# Designing a minibinder for a TerB family protein

The target is a TerB family tellurite resistance protein from a Rhodothermales bacterium.

Target sequence: MSLDERLDDLAFLYVGLAHGSDGRLHFNEFTQIADHLRRWQRPSDSRDVLELVENAIANYDANRVEDAVVRLATGLSGRERAGVMEDLSEIALADRRFLREEAVYILWVSRRWGIGQSDASGSFSTVLRAALAGF

Starting binder sequence: MNRYDFIKEGIEKLMAEVEKGEYDPEYSIEVAQRIPKYLLDSVEDQEYYAERFEKAVKEGDAEEMLKVLKELLKIVEEKQNQ

This is the structural model for those sequences.
Amino acid sequence: MSLDERLDDLAFLYVGLAHGSDGRLHFNEFTQIADHLRRWQRPSDSRDVLELVENAIANYDANRVEDAVVRLATGLSGRERAGVMEDLSEIALADRRFLREEAVYILWVSRRWGIGQSDASGSFSTVLRAALAGF
Amino acid sequence: MNRYDFIKEGIEKLMAEVEKGEYDPEYSIEVAQRIPKYLLDSVEDQEYYAERFEKAVKEGDAEEMLKVLKELLKIVEEKQNQ
């Protein structure tokens, strides 16, 4: 997986969290996704992350999101996958309306990447605790 | 939907919360920092609006909060009409 393909896959992954939950994104989710995506952008990559997010929204497809999850499983290190789980959790918690569907999505990704409760910290551990408490 | 549609939604929602007196100060400051960041090209302009809004929140000056948001709304509407 090229580094450029990784950024595209992350855009679809992050959009999938919000789009798959209630079928649309709002300002806070849109900007939170862009902020987190910018952290993964290499200095040599001059692309506008807002355009990447807009593209992932316009071309949203559950199969494309699944393809991204599969490619990222081998394209990211264990530490990088943990960082992405933190990003997803931060995005889900940022709008003060943490949805059950968001927790299900985050747990689905964590299972696909082999990341368990013992590996969780920060915002990801908060999501896990909320899921265990039953919301 | 494009960035300006999202930014307009964010501005309008925050304006409604301020008008109703139902806004959360810390959350509102956070949102108002993000709006100029994604709307304006100049860092100086971004900081101007963000700092002006934050000061208004800290002083409880809802009229100034709305004035800042209306100015930002006008900018986003101008960009949407291009």
């Amino acid at each position: 997986m090229s580094l450029d393909e990784r950024l595209d896959d992350l855009a679809f992954l992050y959009v999938g969290l919000a789009h798959g939950s209630d079928g649309r994104l709002h300002f806070n989710e849109f900007t939170q996704i862009a902020d987190h995506l910018r952290r993964w952008q290499r200095p040599s990559d001059s692309r506008d992350v807002l355009e990447l997010v807009e593209n992932a929204i316009a071309n949203y497809d559950a199969n494309r999101v699944e393809d991204a999850v599969v490619r990222l499983a081998t394209g990211l290190s264990g530490r990088e996958r943990a960082g992405v789980m933190e990003d997803l959790s931060e995005i889900a918690l940022a709008d003060r309306r943490f949805l059950r569907e968001e927790a299900v999505y985050i747990l689905w990704v964590s299972r696909r990447w082999g990341i368990g409760q013992s590996d969780a910290s920060g915002s990801f551990s908060t999501v896990l605790r909320a899921a265990l408490a039953g919301f | 939907m494009n960035r300006y549609d999202f930014i307009k939604e964010g501005i309008e929602k925050l304006m409604a919360e301020v008008e109703k007196g139902e806004y959360d100060p810390e959350y509102s400051i956070e949102v108002a920092q993000r709006i100029p960041k994604y709307l304006l090209d100049s860092v100086e302009d971004q900081e101007y609006y963000a700092e002006r809004f934050e000061k208004a929140v800290k002083e409880g000056d809802a009229e100034e909060m709305l004035k800042v948001l209306k100015e930002l709304l006008k900018i986003v509407e101008e960009k949407q009409n291009q």

Every structure and outcome here comes from computation, so better and poorer describe predictions rather than measured affinities.

## 1. R34V/Y38W

On the binder's second helix, R34 lies against target F27, T31 and Q32 and forms a salt bridge with D35. Binder Y38 rests on target T31, A34 and L50 and hydrogen-bonds to D35 and R38. What does R34V/Y38W do?

Computed binding goes down sharply, and the starting design remains the incumbent. No reliable bound arrangement emerges. Valine cannot keep the salt bridge, and tryptophan may be too bulky, but their effects cannot be separated.

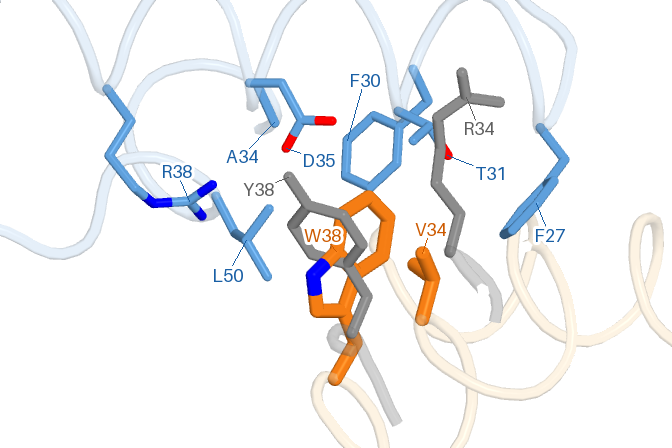
R34V and Y38W are shown with old side chains in gray, new ones in orange, and target residues, including F27, T31, D35 and L50, in blue. Only one of the repeated predictions is pictured each time, with dashes for its possible hydrogen bonds; the discussion ignores those that don't recur across predictions.

## 2. G10N

Binder G10, in the first helix, only grazes target F27. What happens when G10N gives it a side chain?

The design is a far poorer predicted binder and cannot be placed on the target with confidence. Glycine probably leaves room for the target's ring, room that asparagine would take away.

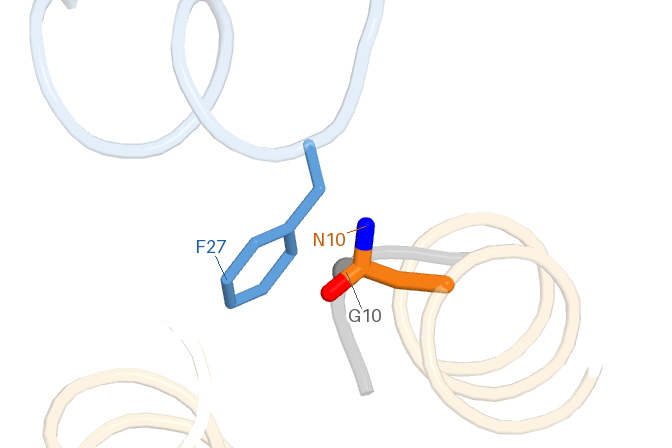
G10N is shown beside target F27.

## 3. F6V/R34M/K37V

Binder F6, in the first helix, sits among target L25, H26, F27, F30 and I57. Binder R34 and K37 pair with target D35, though K37 also lies near the target's positive R38. How does F6V/R34M/K37V fare?

Computed binding falls steeply, leaving no trustworthy model of the complex. Shrinking the aromatic side chain and removing the partners of target D35 are each plausible causes.

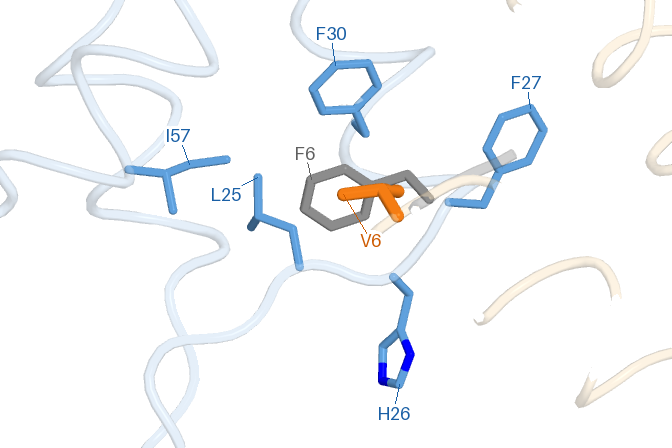
F6V is shown among target L25, H26, F27, F30 and I57.

## 4. I35Q/K37V

In the second helix, binder I35 leans on target F27, while binder K37 sits near the opposite charges of target D35 and R38. Which way does I35Q/K37V move the prediction?

This is a much poorer predicted binder, with no dependable placement. Polar glutamine may suit the target's ring less well than isoleucine, although valine also gives up a salt bridge and is less comfortable in a helix.

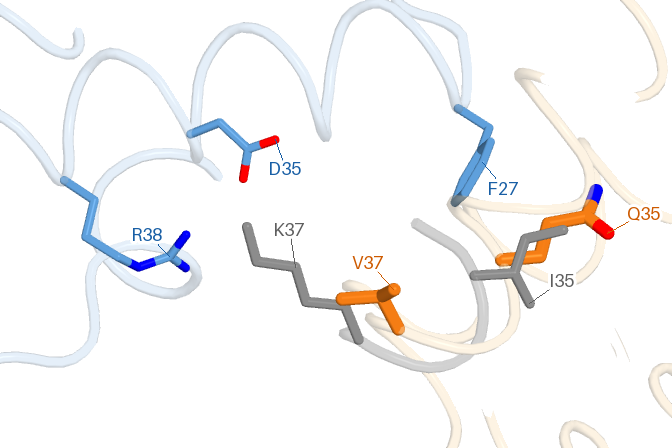
I35Q and K37V appear with target F27, D35 and R38.

## 5. F6Y/R34E/Y48E

Binder F6 occupies the patch around target F30, binder R34 pairs with target D35, and Y48, in the binder's third helix, has no lasting target contact. What should we expect from F6Y/R34E/Y48E?

Computed binding goes down. Y6 keeps target L25, F30 and I57 but loses H26 and F27. E34 still touches target F27, yet brings a negative charge close to D35, and binder K37 loses its salt bridge there. Repulsion and a poorer fit for the hydroxyl-bearing ring may both contribute.

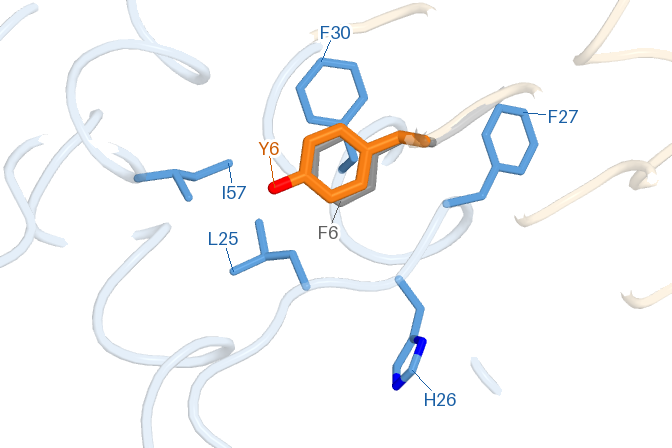
F6Y is shown with target L25, H26, F27, F30 and I57.

## 6. Y4F/R34K/K55E

Binder Y4 and K55, in the first and third helices, make no regular contact with the target, whereas R34 meets target F27, T31, Q32 and D35. What comes of Y4F/R34K/K55E?

Computed binding is essentially unchanged, and the incumbent stays. K34 loses target Q32, but keeps F27, T31 and the D35 salt bridge and hydrogen-bonds to T31. A long, positively charged side chain seems to be what matters at this position.

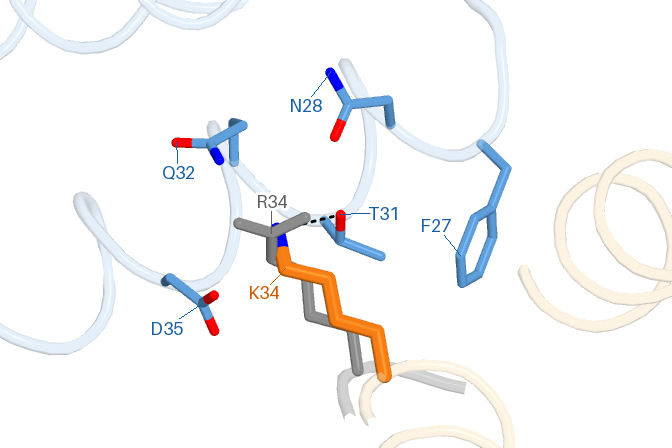
R34K appears beside target F27, T31, Q32 and D35.

## 7. Y38F

Binder Y38 sets its ring against target T31, A34 and L50 and hydrogen-bonds to D35 and R38. What happens when Y38F removes only the hydroxyl?

Computed binding goes up, and this design becomes the incumbent. F38 gives up the hydrogen bonds, keeps the packing and now also rests against target D35. Elsewhere, binder R3 gains packing against target E54, and binder I7 leaves target F27. The ring appears to be the useful part, since a hydroxyl's hydrogen bonds need not repay the cost of removing it from water.

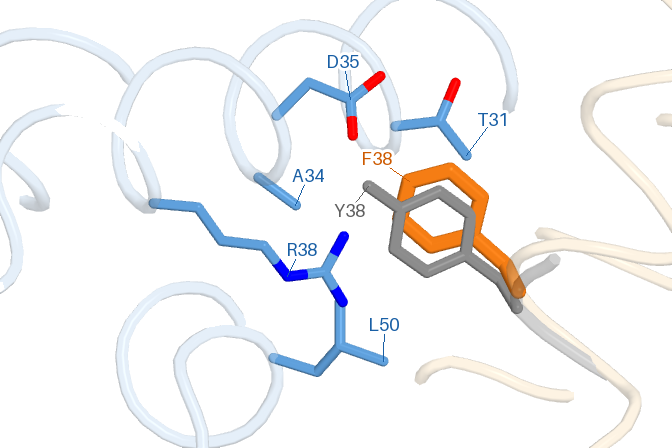
Y38F is shown with target T31, A34, D35, R38 and L50.

## 8. M1I/N2R/F38P

Binder M1 and N2, in the opening loop, just brush target E54, while F38 covers target T31, A34, D35 and L50. How does M1I/N2R/F38P compare with the new incumbent?

It is a far poorer predicted binder, and its position on the target is uncertain. Proline is the likeliest cause, because it removes the aromatic ring and disrupts helical hydrogen bonding, but the loop substitutions could contribute.

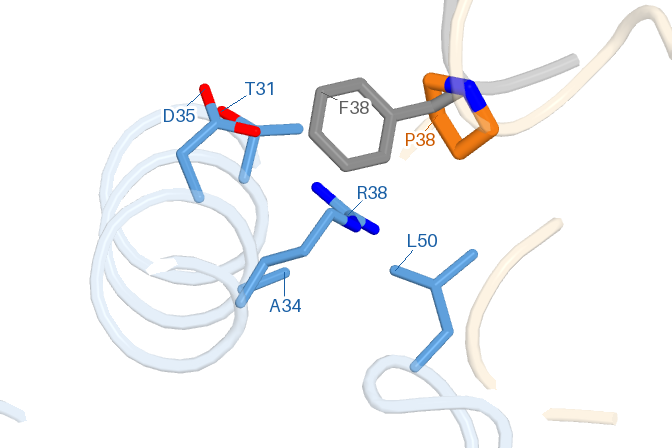
F38P appears opposite target T31, A34, D35 and L50.

## 9. M1E/V31T

Binder M1 has only glancing contact with target E54, as does V31, in the binder's second helix, with target F27 and N28. What does M1E/V31T do?

The result is a better predicted binder, and both substitutions join Y38F in the incumbent. Binder E1 skims target L25 and E54, and binder T31 skims target F27. Binder E9 loses a salt bridge it had with target R24 in the previous incumbent. These contacts do not explain the gain.

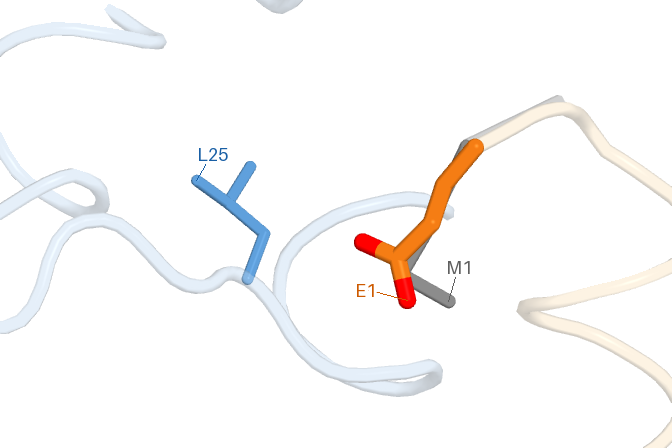
M1E is shown near target L25.

## 10. R3K/E17D

In the first helix, binder R3 lies along target F30, L50 and E54, forms salt bridges with D48 and E54, and hydrogen-bonds to E54 through its backbone. Binder E17, farther along, has no consistent target partner. Where does R3K/E17D, which preserves the charges, leave us?

Computed binding drops a long way. K3 retains target F30, L50 and the backbone hydrogen bond, but the salt bridges vanish, and binder F38 loses target A34. D17 still finds no partner. Arginine's longer reach and broad charged group probably engage the target's acids in a way lysine cannot, though R3K is not tested alone.

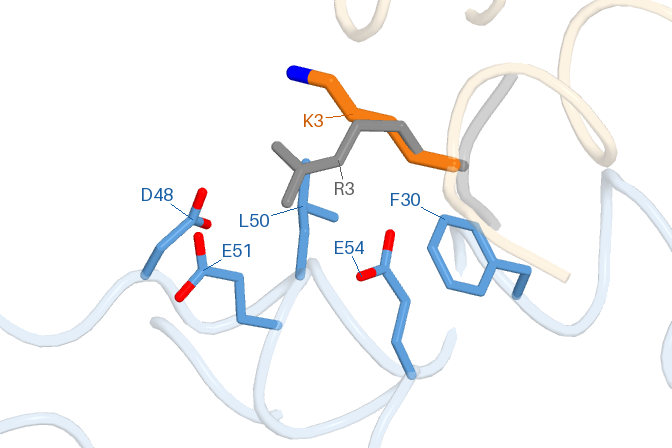
R3K appears with target F30, D48, L50 and E54.

## 11. F6L/F38Q

In the incumbent, binder F6 contacts target L25, H26, F30 and I57, and binder F38 contacts target T31, A34, D35 and L50. What follows from F6L/F38Q?

A much poorer predicted binder results. L6 reaches only target H26 and F30. Q38 touches target T31 and L50 and hydrogen-bonds to R38. Binder E9 also loses its packing against target H26, and binder R34 its hydrogen bonds to target T31. The replacements seem unable to cover the surfaces that the rings do.

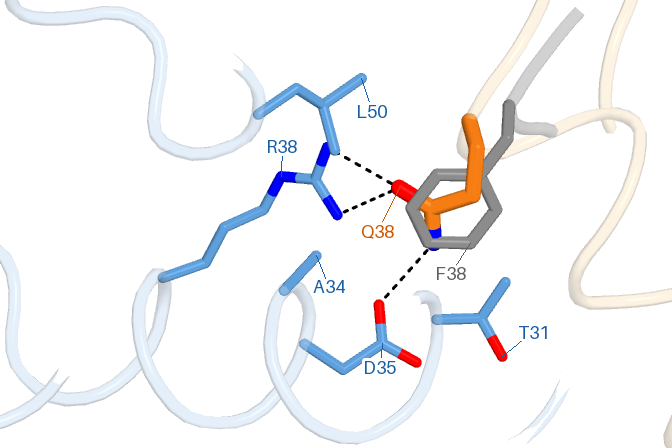
F38Q is shown beside target T31, A34, D35, R38 and L50.

## 12. Y27W/E30N/K58N

Binder Y27, in the second helix, lightly meets target N28 and R96. Binder E30 nearby and K58 in the third helix have no sustained target contact. How does Y27W/E30N/K58N turn out?

Computed binding rises, and all three substitutions are carried forward. W27 settles against target N28, D95 and R96, while N30 and N58 stay out of contact. The larger ring probably closes a gap that tyrosine leaves, though this design cannot assign the gain to one substitution.

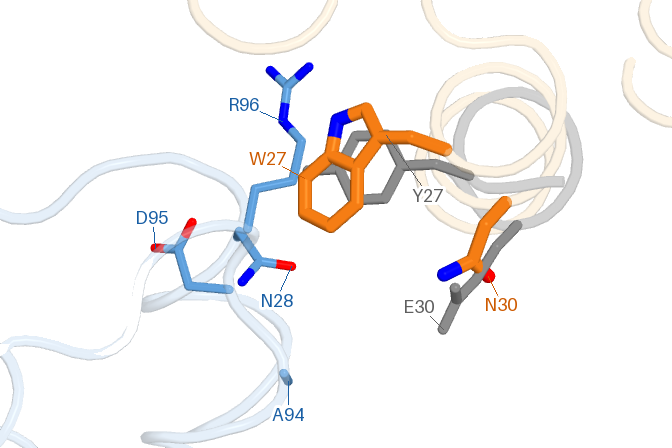
Y27W and E30N appear with target N28, A94, D95 and R96.

## 13. E17N/F38L

Binder E17 now forms a salt bridge with target R96, and binder F38 still lies on target T31, A34, D35 and L50. What is your guess for E17N/F38L?

Computed binding goes down heavily. N17 loses its partner, and L38 touches only target F27 and L50. Binder W27 slips off target N28 and R96, and target F27 trades contact with binder R34 for binder F6. The lost charge pair, leucine's different shape, or both may shift how the binder sits.

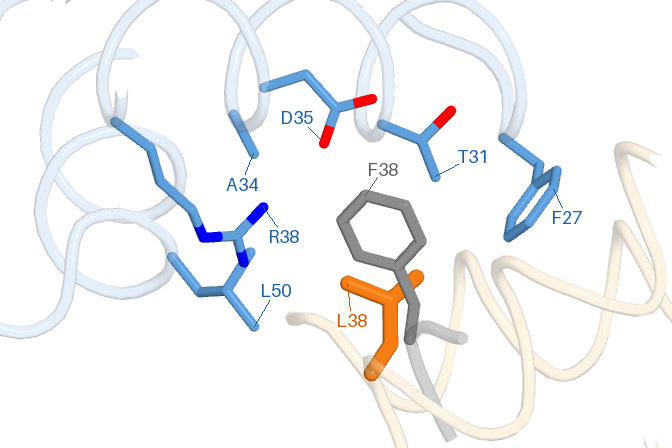
F38L is shown with target F27, T31, A34, D35 and L50.

## 14. E9K

Binder E9, in the first helix, pairs with target R24, rests against and hydrogen-bonds to H26, and hydrogen-bonds to the backbone of F27. What happens when E9K reverses its charge?

The design is a poorer predicted binder. K9 loses those interactions and sits near the positive target R24. Binder F6 also loses target H26, although binder I7 regains target F27. This target loop apparently favors a negative hydrogen-bond acceptor, a role lysine cannot fill.

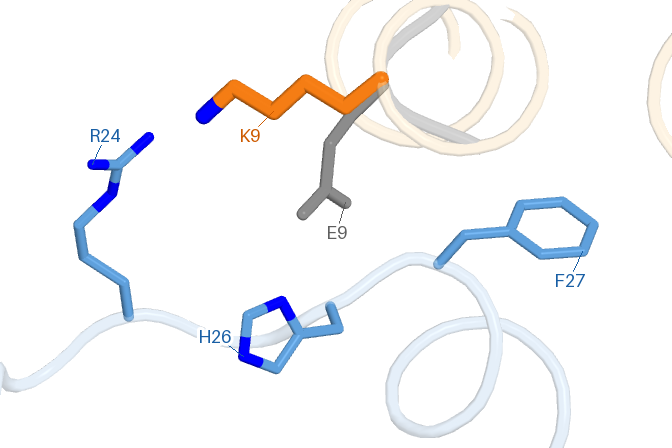
E9K appears beside target R24, H26 and F27.

## 15. K13A/E17D/F38R

Binder K13, in the first helix, lies near the like-charged target R96, with which binder E17 pairs. Binder F38 occupies the patch around target A34 and L50. What is the net effect of K13A/E17D/F38R?

Computed binding plunges, and no convincing complex is predicted. Any relief of repulsion from alanine is probably outweighed by placing a charge on a partly nonpolar patch, shortening the acid at position 17, or both.

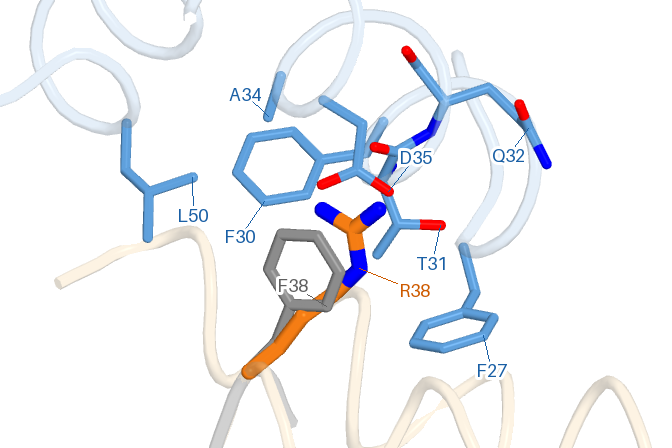
F38R is laid onto the earlier design's pose, beside target T31, A34, D35 and L50.

## 16. E1R

In the current incumbent, E1 at the binder's tip lies against target R24 and forms a salt bridge with it. Which way does E1R take the design?

Computed binding goes down, so the incumbent stands. R1 instead hydrogen-bonds to the backbone of target L25, and binder F6 picks up target F27. These contacts apparently do not make up for the lost attraction to target R24.

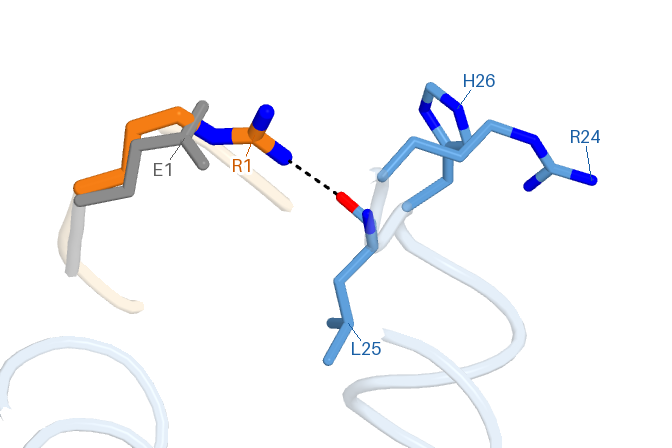
E1R is shown with target R24, L25 and H26.

## What the target wants from a binder

The best design overall is design 12, which carries M1E/Y27W/E30N/V31T/Y38F/K58N and is a far better predicted binder than the start.

Final binder sequence: ENRYDFIKEGIEKLMAEVEKGEYDPEWSINTAQRIPKFLLDSVEDQEYYAERFEKAVNEGDAEEMLKVLKELLKIVEEKQNQ

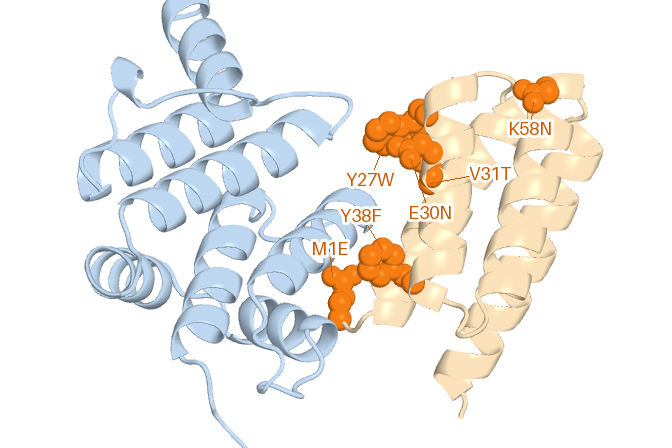
The whole final complex shows the target in pale blue and the binder in pale orange, with side chains that differ from the start as orange spheres.

Along the binder's first helix, the predictions favor arginine at 3 to reach target D48 and E54, phenylalanine at 6 for the patch around target F30, and glycine at 10 beside target F27. They favor glutamate at binder positions 1 and 9, facing target R24, and perhaps at 17, facing target R96.

Along the second helix, they favor phenylalanine over tyrosine at 38, against target T31, A34, D35 and L50. They also point to tryptophan at 27 near target R96, arginine or lysine at 34 for target D35, and a hydrophobic residue such as isoleucine at 35 for target F27.

Single substitutions support the preferences at binder positions 1, 9, 10 and 38, while the rest are inferred from contacts and combined changes. Within those limits, the predictions favor keeping positive charge away from 1 and 9, negative charge away from 34 and added bulk away from 10, and they discourage shortening R3 or replacing the rings at 6 and 38 with nonaromatic side chains.